# Reading an antibody interface on Universal stress family protein 5

The target is Universal stress family protein 5, or possibly one domain of it: MYKHILIPIDGSARAYAGLAQGLGLASALGASVTVLTVYSAFRPTSMETVHLEGVHTEYEREATESARSYLSQAAAQADAAGVPCTTEMRESNNPAQTIIDVAMTQGCDLIAMASRGHGGLAAVLLGSQTQKVMAHSTLPVIVYR

The starting binder is an antibody Fv with a heavy chain (HC) and a light chain (LC): VH: QVQLVQSGAEVKKPGSSVKVSCKASGGSISKHRFSWVRQAPGQGLEWMGWISLLYGKTNYAQKFQGRVIITADESSNTAYMELNSLKSEDTAVYYCAKRSLYFDESSNSVHILGFDIWGQGTMVTVSS VL: DIVLTQTPLSLPVSLGDQASISCRSSQSLLFGKGNNFLHWYLQKPGQSPKLLIYKASNRASGVPDRFSGSGSGTDFTLKISRVEAEDLGVYFCSQDVNGPPITFGAGTKLELK

Numbering runs sequentially along each chain, and residues without an HC or LC label belong to the target. Nothing here is measured; every structure and outcome is predicted.

The site centres on a helical stretch from Arg68 to Ala81, the loop holding Gly82 and Pro84, and a strand running from Cys85 to Met89. HC CDR-H2 sits at the end of the helix, CDR-H3 lies along helix and strand, and LC CDR-L1 reaches Ser32 and Thr86. Each variant is compared with the reference, the best design so far.

## 1. HC positions 50 and 57

Q: In CDR-H2, HC Trp50 rests against Gly82 and HC Lys57 hydrogen-bonds to Ser27. Does HC Trp50Met + HC Lys57Leu hold the target more firmly than the starting design?

A: No, far less firmly by prediction, and no reliable pose emerges. Methionine lacks the broad ring and leucine cannot form the hydrogen bond, so either loss could be responsible.

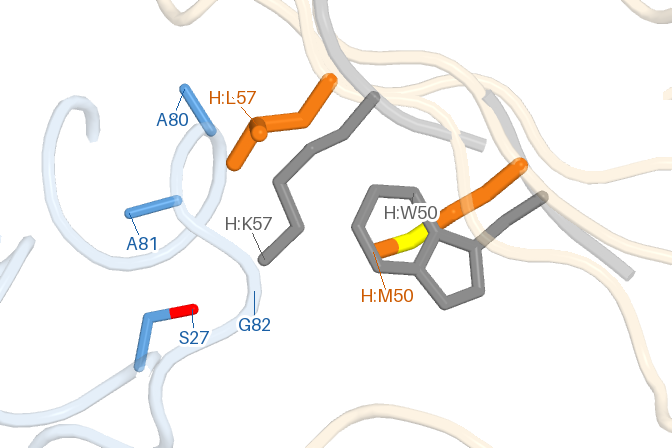
HC Trp50Met + HC Lys57Leu near Ser27, Ala80, Ala81 and Gly82, with old side chains gray, new ones orange and target residues blue. Here and below, any dashes link polar atoms that lie close in one sampled model; only those that persist from model to model count as bonds in the text.

## 2. HC position 33 and LC position 33

Q: HC Arg33 in CDR-H1 forms a salt bridge with Asp79 and touches Gly82, while LC Lys33 in CDR-L1 grazes Gln106. What does HC Arg33His + LC Lys33Ser do to affinity?

A: It lowers predicted affinity and leaves the pose uncertain. Histidine is shorter and mostly neutral, so a lost salt bridge is the likeliest cause, although the serine may contribute.

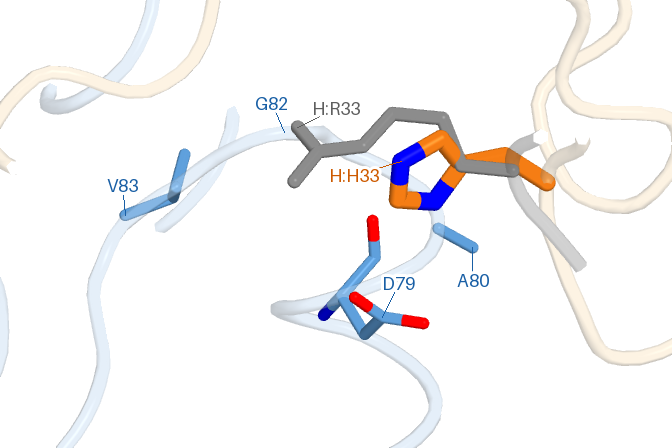
HC Arg33His beside Asp79, Ala80, Gly82 and Val83.

## 3. HC position 54 and LC position 98

Q: HC Leu54 in CDR-H2 leans on Ala80, and LC Asn98 in CDR-L3 hardly reaches Pro84. What happens to binding with HC Leu54Trp + LC Asn98Arg?

A: Predicted binding increases, and this variant becomes the reference. HC Trp54 covers Gln77 as well as Ala80, while LC Arg98 lands near the similarly charged Lys3. Wider coverage of the helix is the more plausible benefit, but the replacements are not separated.

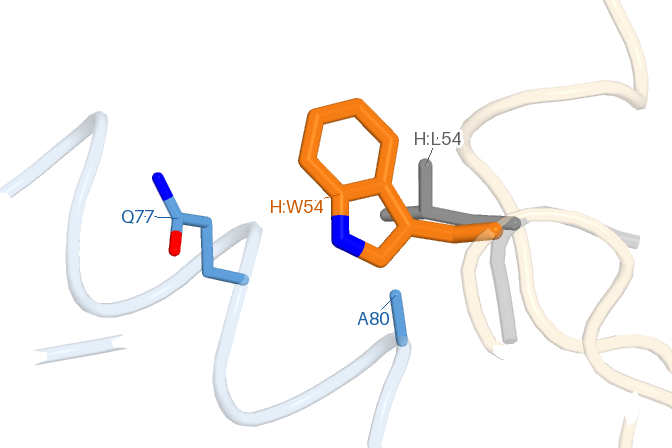
HC Leu54Trp beside Gln77 and Ala80.

## 4. HC positions 103 and 108

Q: In CDR-H3, HC Phe103 lies against Arg68 and HC Asn108 against Met89. Is the target bound more firmly with HC Phe103Arg + HC Asn108Phe?

A: No, about as firmly in the model, so the reference stands. HC Arg103 gains a salt bridge to Glu65 but sits against the positive Arg68, and HC Phe108 spreads over Thr64, Arg68 and Met89. Meanwhile HC Leu101 shifts from Ala75 and Ala76 to Ser72, and LC Arg98 leaves Lys3. Gains and losses may cancel.

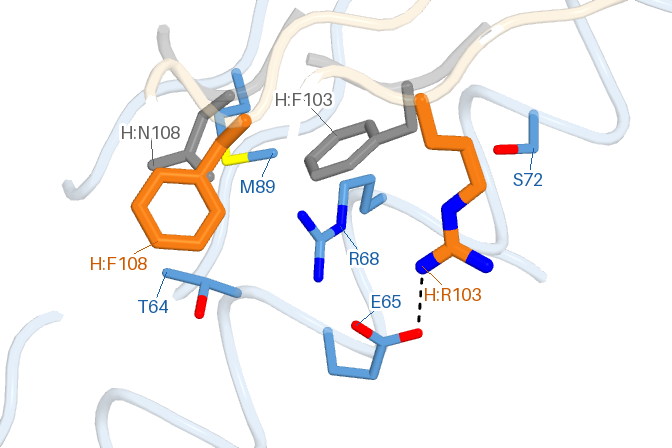
HC Phe103Arg + HC Asn108Phe among Thr64, Glu65, Arg68, Ser72 and Met89.

## 5. HC position 33 and LC position 31

Q: HC Arg33 holds Asp79 by both side chain and backbone and touches Gly82. LC Phe31 in CDR-L1 contacts His4, Ser32, Val33 and Pro84 through Thr86. How does HC Arg33Trp + LC Phe31Trp affect affinity?

A: It sharply lowers predicted affinity, with no dependable pose. Tryptophan cannot supply a charge for Asp79, though added bulk at either position could also be costly.

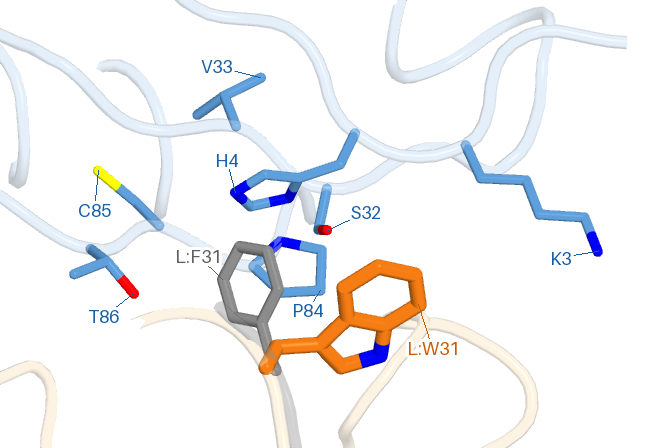
LC Phe31Trp near Lys3, His4, Ser32, Val33 and Pro84 through Thr86.

## 6. HC position 54 and LC position 98

Q: HC Trp54 covers Gln77 and Ala80, and LC Arg98 sits near Lys3. What becomes of binding with HC Trp54Asn + LC Arg98Asn?

A: Computed binding decreases steeply, and the pose is unresolved. This variant differs from the starting design only in having asparagine for leucine at HC 54. That points to a small polar side chain being a poor cover for Ala80.

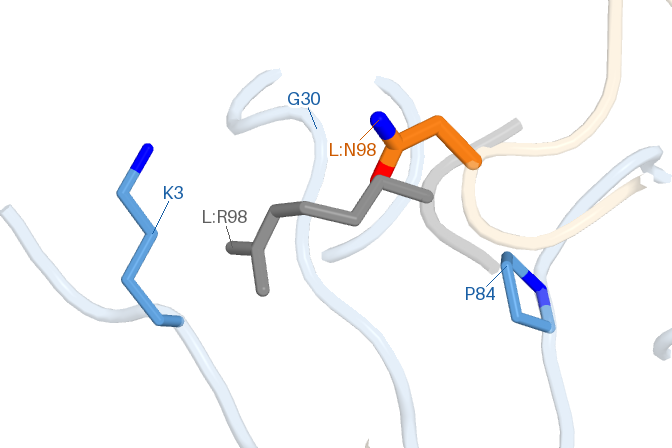
LC Arg98Asn near Lys3, Gly30 and Pro84.

## 7. HC position 110 and LC position 31

Q: HC Val110 in CDR-H3 nestles against Leu71, Ser72 and Thr87, with a backbone hydrogen bond to Thr87. LC Phe31 covers the patch around Ser32 and Pro84. Does HC Val110Leu + LC Phe31Thr give a firmer hold?

A: No, the predicted hold is much weaker, with no trustworthy pose. The longer leucine may crowd the space between helix and strand and strain the backbone bond. The threonine could share the blame.

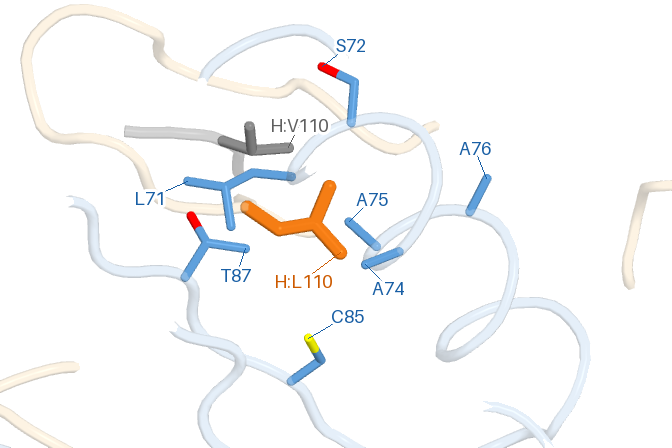
HC Val110Leu laid onto the earlier design's pose, near Leu71, Ser72, Ala75 and Thr87.

## 8. HC positions 109 and 112

Q: In CDR-H3, HC Ser109 brushes Thr87, and HC Ile112 presses on Ala75 and Asp79. What does HC Ser109Asp + HC Ile112Val do to affinity?

A: It greatly lowers modelled affinity, and no convincing pose remains. Aspartate may be hard to accommodate beside the strand, or valine may give too little cover. This variant alone cannot say which.

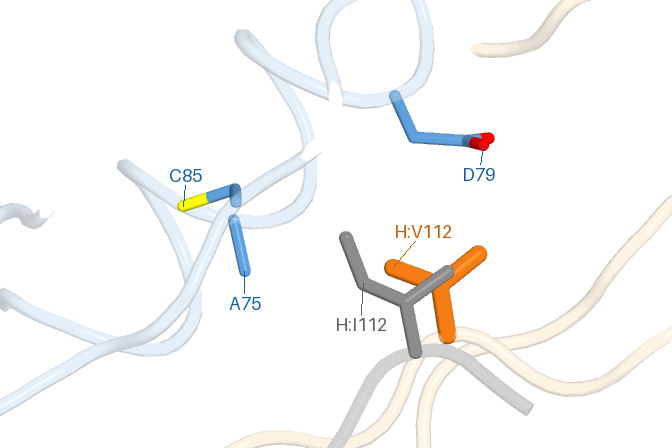
HC Ile112Val beside Ala75, Asp79 and Cys85.

## 9. HC positions 101 and 105

Q: Also in CDR-H3, HC Leu101 contacts Ala75 and Ala76, and HC Glu105 forms a salt bridge with Arg68. Suppose HC Leu101Ile + HC Glu105Gln is introduced: what happens to binding?

A: Binding is predicted to increase, making this the reference. HC Ile101 keeps both alanines and adds Ser72, while HC Gln105 has no lasting contact. Isoleucine may fit the helix better, and an exposed salt bridge often earns little because water competes for both charges. Neither replacement can claim the gain alone.

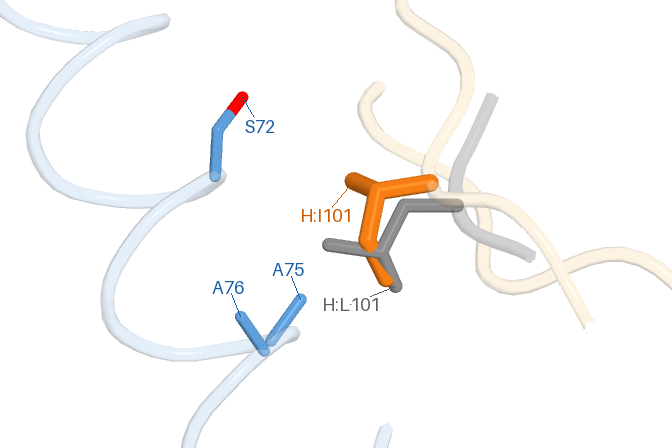
HC Leu101Ile against Ser72, Ala75 and Ala76.

## 10. HC position 112 and LC position 31

Q: HC Ile112 touches Ala75 and Asp79, and LC Phe31 spans His4, Ser32, Val33 and Pro84 through Thr86. Does HC Ile112Val + LC Phe31Trp bind more firmly?

A: No, about equally by prediction, and the reference is kept. HC Val112 retains both contacts, while LC Trp31 settles on Lys3, His4 and Ser32. LC Lys33 now meets Gln106, and HC Trp50 leaves Gly82. Since both replacements are tolerated here, HC Arg33Trp and HC Ser109Asp become the main suspects in variants 5 and 8, although the background has changed.

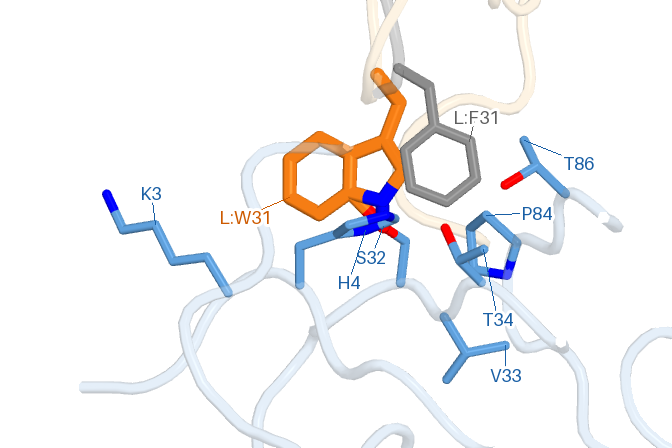
LC Phe31Trp near Lys3, His4, Ser32, Pro84 and Thr86.

## 11. HC position 99 and LC position 31

Q: HC Arg99 in CDR-H3 makes a second salt bridge to Asp79, and LC Phe31 has its broad patch around Ser32. What does HC Arg99Lys + LC Phe31Lys do to affinity?

A: It raises predicted affinity, and the variant takes over as the reference. HC Lys99 only skims Asp79, and LC Lys31 touches just Ser32. HC Arg33 adds contact with Ala80, while HC Trp50 loses Gly82. These contacts do not explain the gain, but they suggest that neither the second salt bridge nor a ring at LC 31 is essential.

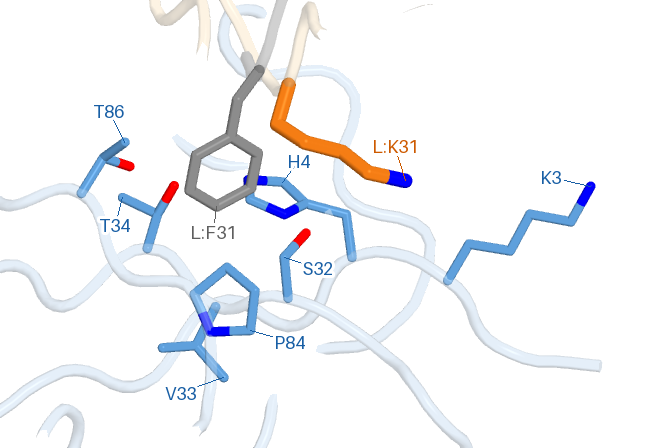
LC Phe31Lys near Lys3, His4, Ser32, Pro84 and Thr86.

## 12. HC positions 105 and 112

Q: HC Gln105 has no stable partner, and HC Ile112 rests on Ala75 and Asp79. How does binding respond to HC Gln105Glu + HC Ile112Met?

A: Predicted binding decreases. HC Glu105 restores the salt bridge to Arg68, HC Met112 trades Ala75 for Ala78, and LC Phe37 loses Thr86. Flexible methionine may seat the loop less well than isoleucine or valine, or the glutamate may itself be unhelpful.

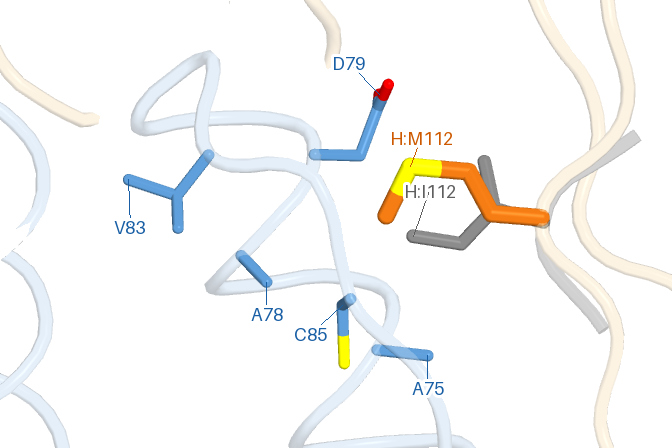
HC Ile112Met among Ala75, Ala78, Asp79, Val83 and Cys85.

## 13. HC position 103 and LC position 55

Q: HC Phe103 lies against Arg68, and LC Lys55 in CDR-L2 just reaches Cys85 and Thr86. Is the hold firmer with HC Phe103Tyr + LC Lys55His?

A: No, the computed hold is about the same, so neither replacement is kept. HC Tyr103 stays on Arg68, LC His55 makes no persistent contact, and LC Lys33 loses a backbone hydrogen bond to Gln106. Either ring appears able to lie against the arginine.

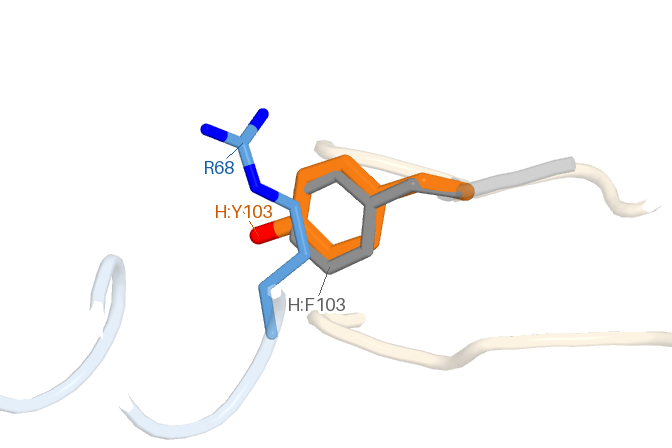
HC Phe103Tyr beside Arg68.

## 14. LC positions 37 and 97

Q: LC Phe37 in CDR-L1 covers Pro84 and Thr86, and LC Val97 in CDR-L3 grazes Pro84. What does LC Phe37Ser + LC Val97Tyr do to affinity?

A: It lowers predicted affinity by a wide margin, and no pose is credible. Serine probably uncovers the proline and threonine, while tyrosine may crowd the same spot.

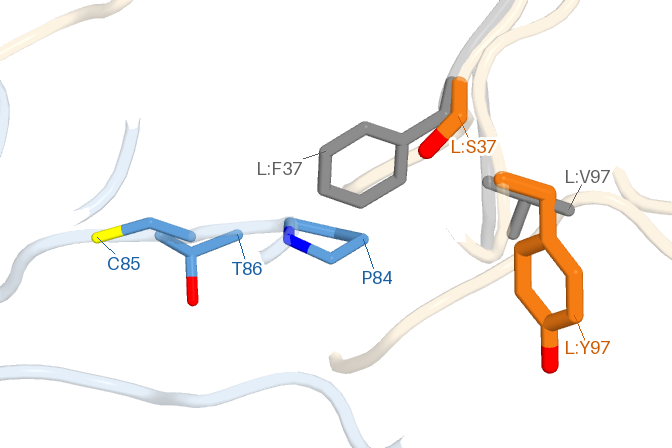
LC Phe37Ser + LC Val97Tyr laid onto the earlier design's pose, near Pro84, Cys85 and Thr86.

## The resulting design

Variant 11 is the best overall, carrying HC Leu54Trp + HC Arg99Lys + HC Leu101Ile + HC Glu105Gln + LC Phe31Lys + LC Asn98Arg. It is predicted to bind far better than the start, with moderate confidence in its interface.

Its sequence is: VH: QVQLVQSGAEVKKPGSSVKVSCKASGGSISKHRFSWVRQAPGQGLEWMGWISLWYGKTNYAQKFQGRVIITADESSNTAYMELNSLKSEDTAVYYCAKKSIYFDQSSNSVHILGFDIWGQGTMVTVSS VL: DIVLTQTPLSLPVSLGDQASISCRSSQSLLKGKGNNFLHWYLQKPGQSPKLLIYKASNRASGVPDRFSGSGSGTDFTLKISRVEAEDLGVYFCSQDVRGPPITFGAGTKLELK

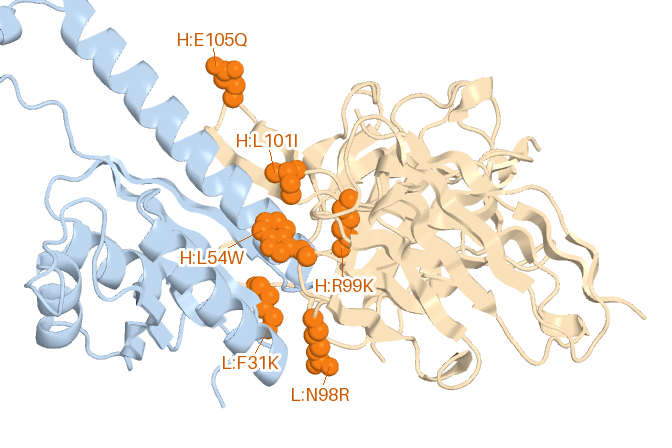
The whole final complex, with the target pale blue, the binder pale orange and side chains that differ from the start as orange spheres.

## What this target wants

The predictions favor nonpolar cover for the alanine-rich helix: tryptophan at HC 54 over Ala76, Gln77 and Ala80, and compact branched side chains at HC 101, 110 and 112. They favor arginine at HC 33 for Asp79 and a ring at LC 37 for Pro84 and Thr86. Hydrogen bonds from HC Ser52 and HC Tyr55 to the helix backbone, and from the HC Val110 backbone to Thr87, are present in both the starting and final designs.

There is latitude at HC 103 and LC 31, and the salt bridges from HC 99 and HC 105 appear dispensable.

The predictions argue against replacing HC Arg33, a small polar residue at HC 54 and aspartate at HC 109. They also counsel caution with longer side chains at HC 110 or 112, with shrinking LC 37 while enlarging LC 97, and with replacing HC Trp50 and HC Lys57 together. Every variant pairs two replacements, so these preferences for single positions remain inferences.